The target is 5-formyltetrahydrofolate cyclo-ligase.

Target sequence: MEKSEKNDIRALIKEQRRSLESAAESLWNDSICEQLLNMDDILKAFCVYCYVSFRREAGTWRFMETLLKQGKCVAVPKVVGKNLEFYSISGKTDLEEGVMGIMEPKPSCLRIHDPGAPVIVPGIAFDQSGNRIGYGGGYYDRLFEKEPNHPRIAIAYGFQILEHIPTEPHDKRVDWIITP

Starting minibinder: SERERLRRIVEAVTKALQEAWAIVRKELRRRREERLARGGEGAEEELEEILEAILRILIELMAIVRDIKKNYL

All structures and binding outcomes described here were computed predictions, not measurements.

## Step 1: Positions 33 and 69

Glu33Asp/Lys69Gly was predicted to reduce affinity sharply compared with the starting design, which remained the baseline. On the binder's first helix, Glu33 had grazed target Ser108; on its second, Lys69 had rested against target Lys44. Neither replacement held a steady contact. Glycine can also destabilize a helix, but the paired substitutions could not be judged separately.

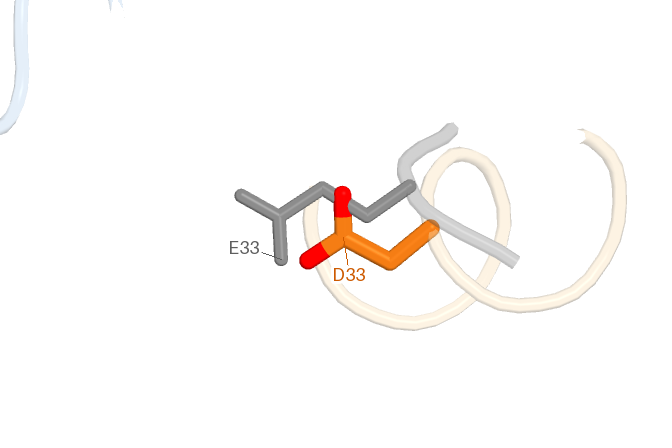
Glu33Asp, with the old binder overlaid on the new pose, the old side chain gray and the new one orange; target residues, blue in close-ups, are too distant to appear. The close-ups each come from a single predicted structure, whose polar contacts are dashed; the text goes by what most predictions agree on, which may be fewer bonds.

## Step 2: Position 18

With Gln18Lys, modelled binding held about steady. Like glutamine, lysine at this first-helix position lay against target Phe46, and it added a hydrogen bond to the backbone of target Gln70. The extra bond brought no evident advantage, and the baseline kept Gln18.

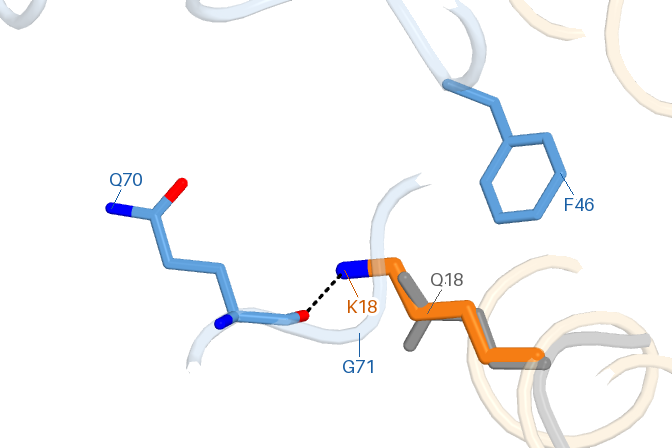
Gln18Lys with target Phe46, Gln70 and Gly71.

## Step 3: Positions 18 and 69

For Gln18Ile/Lys69Trp, the computed verdict was an impaired binder. Ile18 kept the contact with target Phe46 and reached Gly71, while Trp69 still leaned on target Lys44. Elsewhere, binder Trp21 lost target Leu110. Added hydrophobic surface apparently did not pay off in this combination, and neither substitution was kept.

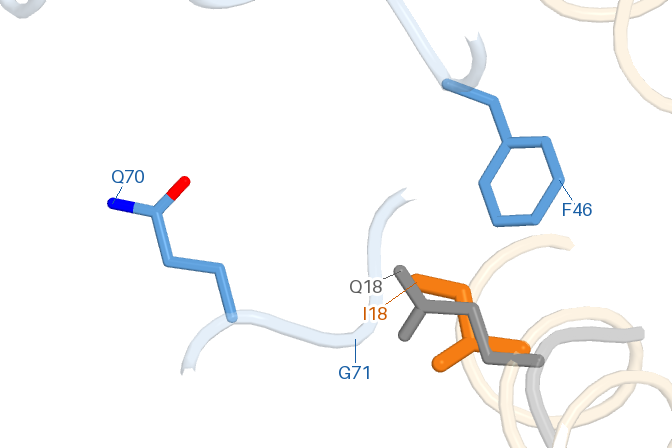
Gln18Ile with target Phe46, Gln70 and Gly71.

## Step 4: Position 41

Glu41Ser was estimated to boost binding, and it entered the baseline. This binder loop position had no stable contact with the target before or after. Farther along, binder Lys69 gained a hydrogen bond to the backbone of target Lys44. Any benefit was presumably indirect, perhaps through loop shape or reduced negative charge.

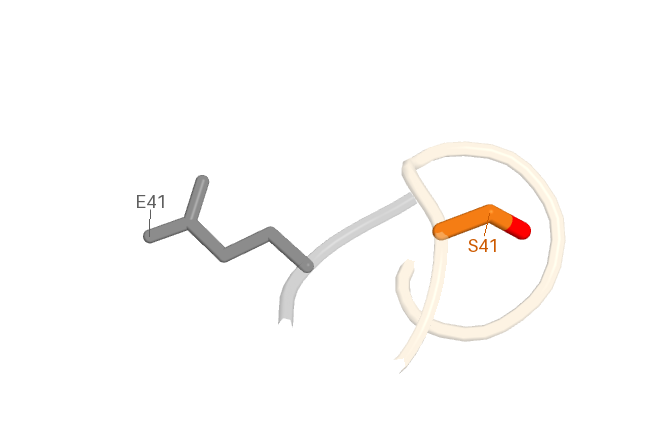
Glu41Ser, with the old binder overlaid on the new pose and no target residue near enough to draw.

## Step 5: Positions 66 and 69

In short, Arg66Lys/Lys69Arg gave much worse predicted binding and was set aside. Arg66, on the second helix, had formed a salt bridge with target Asp114 and sat against Gly116; Lys66 only hydrogen-bonded to that glycine's backbone. Arg69 preserved the contacts with target Lys44, but binder Lys70 lost its salt bridge to target Asp41. Conserving charge was evidently not enough to conserve the ion pairs.

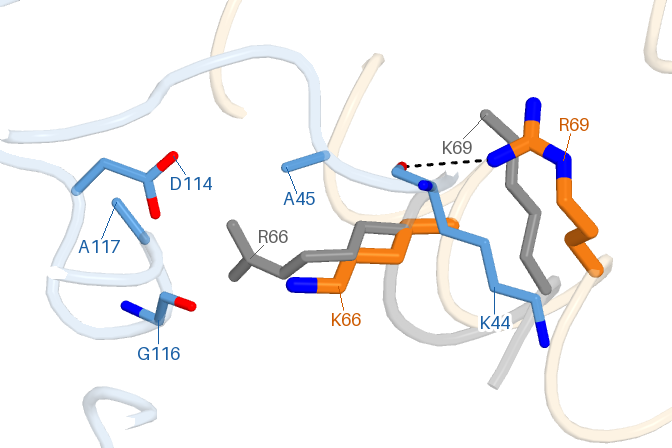
Arg66Lys/Lys69Arg with target Lys44, Asp114 and Gly116.

## Step 6: Position 66

The Arg66Asn variant's predicted affinity sank far below the baseline, so Arg66 stayed. Short, neutral asparagine gave up target Asp114 and Gly116 and merely brushed Lys44 and Ala45. The bridge from binder Lys70 to target Asp41 disappeared again. This single substitution suggested that arginine's reach and charged guanidinium group anchored this end of the interface.

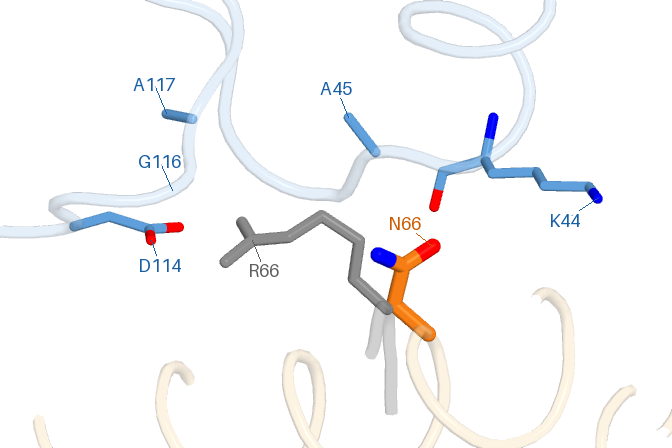
Arg66Asn with target Lys44, Ala45, Asp114 and Gly116.

## Step 7: Position 55

Leu55Tyr was predicted to enhance affinity over the baseline and was carried forward. Leucine on the second helix had touched target Leu110. Tyrosine retained that contact, extended to target Ile112 and hydrogen-bonded to the Arg111 backbone. Binder Arg25 and Leu28 also settled against target Leu110, so the gain could have come from tyrosine itself or from repacking around it.

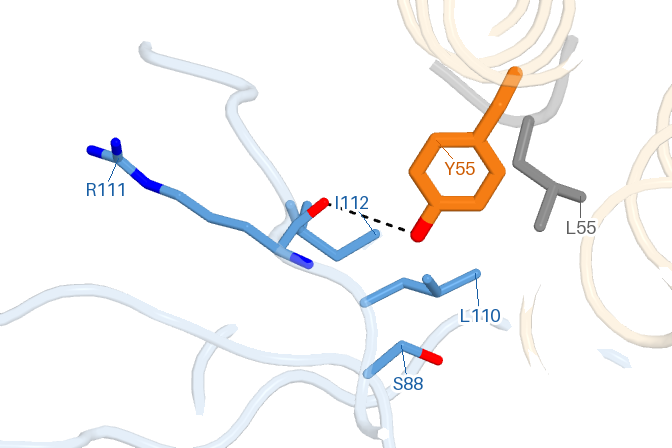
Leu55Tyr with target Leu110, Arg111 and Ile112.

## Step 8: Position 55 again

When Tyr55Ala was tried, modelled binding stayed about level, and Tyr55 remained. Alanine lost the ring's contacts and only skimmed target Leu110, but binder Trp21 picked up target Ser88, Leu110 and Ile112. The tryptophan may have compensated, which would explain why such a well-connected tyrosine appeared dispensable.

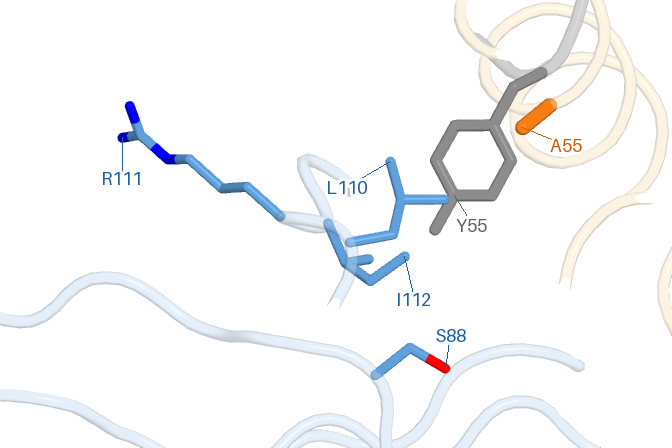
Tyr55Ala with target Ser88, Leu110, Arg111 and Ile112.

## Step 9: Positions 33 and 66

The predicted verdict on Glu33Leu/Arg66Asp was a severely impaired binder, leaving the baseline unchanged. Leu33 met target Ser108 as glutamate had. Asp66 gained a hydrogen bond to the backbone of target Phe46, but placed a negative charge beside target Asp114, where the salt bridge had been. That repulsion was a plausible cause, although Leu33 was not tested alone.

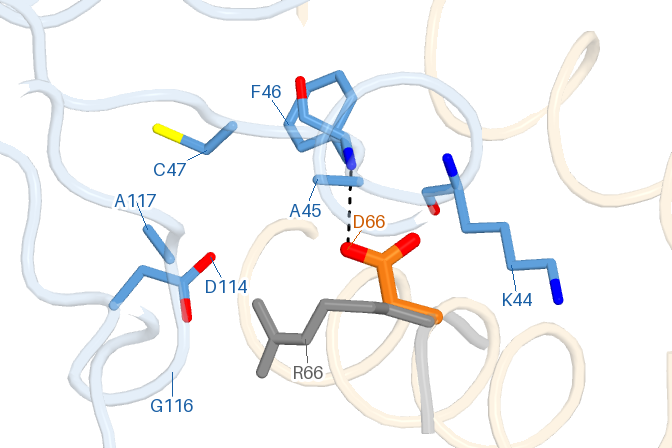
Arg66Asp with target Ala45, Phe46, Asp114 and Gly116.

## Step 10: Position 73

Leu73Gly was estimated to diminish binding and was dropped. Either residue at the binder's C-terminus made only glancing contact with target Lys44. However, the backbone of binder Lys69 lost its hydrogen bond to that lysine, and binder Ile59 lost target Ile112. A flexible glycine may have loosened the end of the adjoining helix.

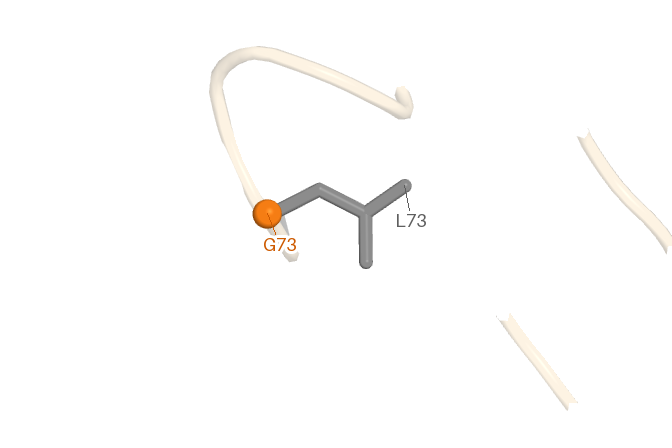
Leu73Gly, with no target residue near enough to draw.

## Step 11: Position 28

Put briefly, Leu28Phe meant weaker expected binding, so Leu28 stayed. Both side chains reached target Leu110 from the first helix. With phenylalanine, binder Ile59 lost target Phe46, and the backbone bond from binder Lys69 to target Lys44 was absent. The bulkier ring may have shifted how the binder sat.

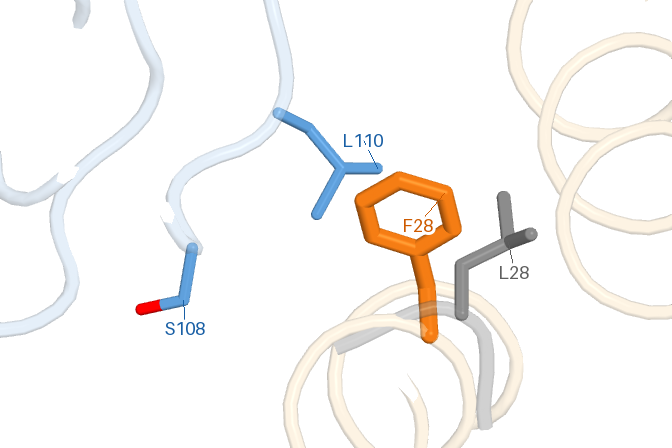
Leu28Phe with target Ser108 and Leu110.

## Step 12: Position 25

The Arg25Phe variant's computed affinity fell below the baseline, and it was not kept. From the first helix, Arg25 had hydrogen-bonded to target Ser88 and Ser90 and formed a salt bridge with Asp94. Phenylalanine preserved only the contact with target Leu110. Its nonpolar ring could not serve those polar partners, which probably accounted for the decline.

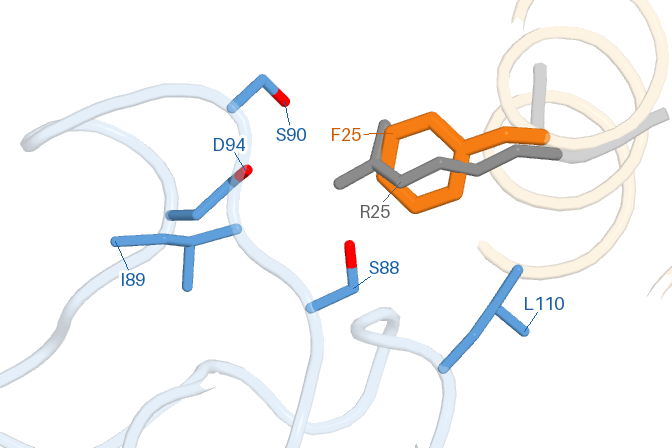
Arg25Phe with target Ser88, Ser90, Asp94 and Leu110.

## Step 13: Position 69

Lys69Gln was predicted to reduce affinity relative to the baseline, which retained lysine. Glutamine maintained the existing contacts with target Lys44 and even added a hydrogen bond to its backbone. The contacts therefore did not explain the result, though the lost positive charge may have mattered.

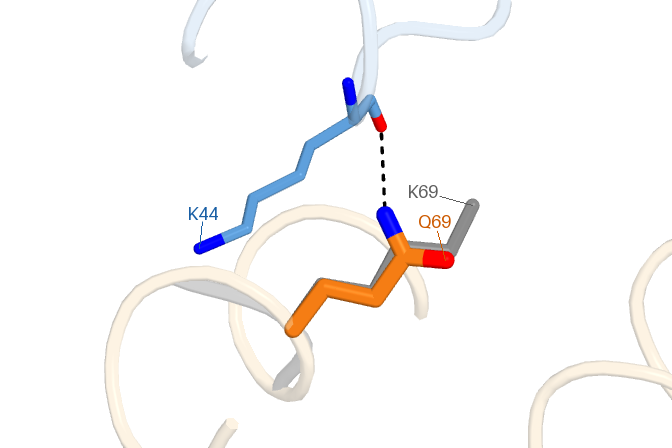
Lys69Gln with target Lys44.

## Step 14: Positions 49 and 62

With Glu49Ala/Met62Gly, modelled binding rose, and both second-helix substitutions joined the baseline. Position 49 had no lasting target contact in either form. Met62 had pressed against target Phe46, which Gly62 scarcely reached. Binder Trp21 and Ile59 also left that ring, while binder Leu17 met it and Gln18 hydrogen-bonded to the backbone of target Gly71. Removing bulk may have allowed a better fit, but neither substitution could be credited alone.

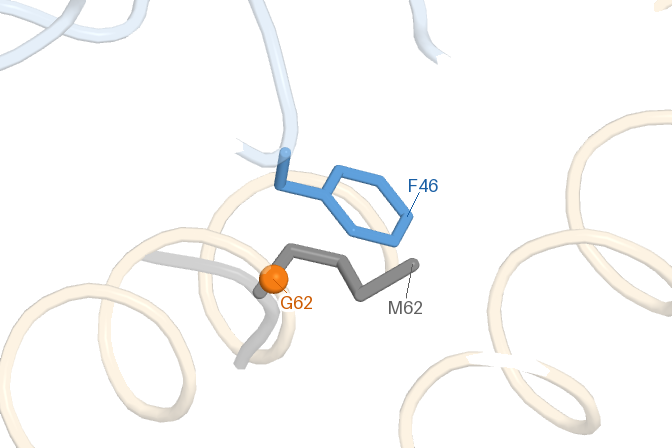
Met62Gly with target Phe46.

## Step 15: Positions 69 and 70

For Lys69Arg/Lys70Glu, the computed verdict was a poorer binder, and the baseline stood. Arg69 still lay against target Lys44. Its helix neighbour Lys70 had touched that residue and formed a salt bridge with target Asp41, whereas Glu70 brought a like charge close to the aspartate. Repulsion was a reasonable explanation, although Arg69 may have contributed.

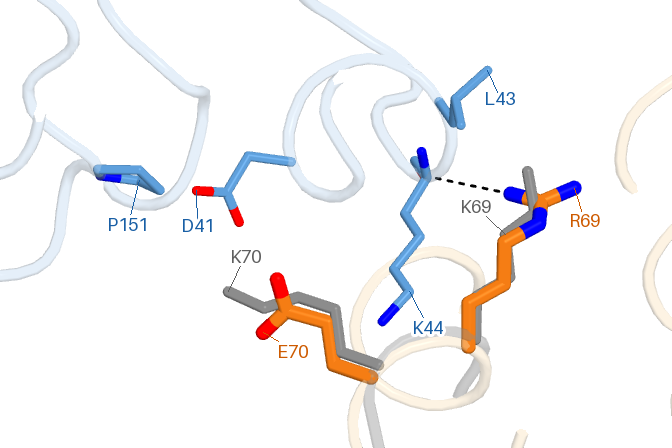
Lys69Arg/Lys70Glu with target Asp41, Leu43, Lys44 and Pro151.

## What the predictions favored

The best design overall carried Glu41Ser/Glu49Ala/Leu55Tyr/Met62Gly. It ranked far above the start in predicted binding, and its interface was modelled with confidence.

Final sequence: SERERLRRIVEAVTKALQEAWAIVRKELRRRREERLARGGSGAEEELEAILEAIYRILIELGAIVRDIKKNYL

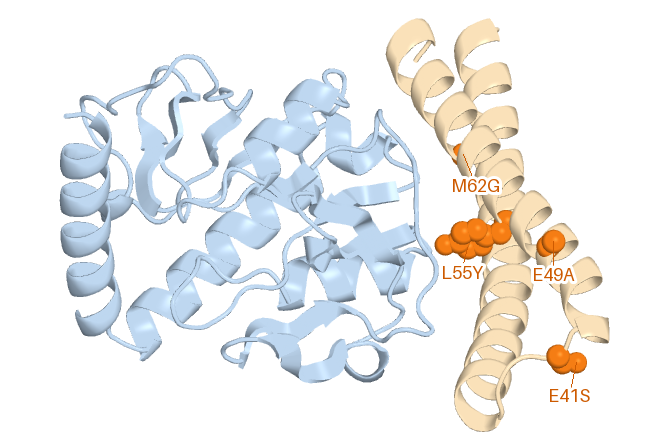
The whole final complex, with the target pale blue, the binder pale orange and side chains that differ from the start as orange spheres.

The predictions favored positive side chains facing the target's aspartates: binder Arg66 at Asp114, Arg25 and Arg29 at Asp94, and Lys70 at Asp41. The evidence was strongest for Arg66, followed by Arg25. Lysine was also preferred at binder position 69, beside target Lys44.

Nonpolar contacts completed the interface. Binder Leu28, Tyr55 and Ile59 covered the target's Leu110 and Ile112, although alanine did about as well at position 55. Binder Trp21 lay against target Cys73 and Ser88. Binder Leu17 and Gln18 met target Phe46, with a small residue at binder position 62 favored in combination with Ala49. Away from the interface, serine was preferred to glutamate at binder position 41.

The predictions argued against shortening Arg66, placing acidic side chains beside target Asp114 or Asp41, putting phenylalanine at binder position 25 or 28, and introducing glycine near the binder's C-terminus.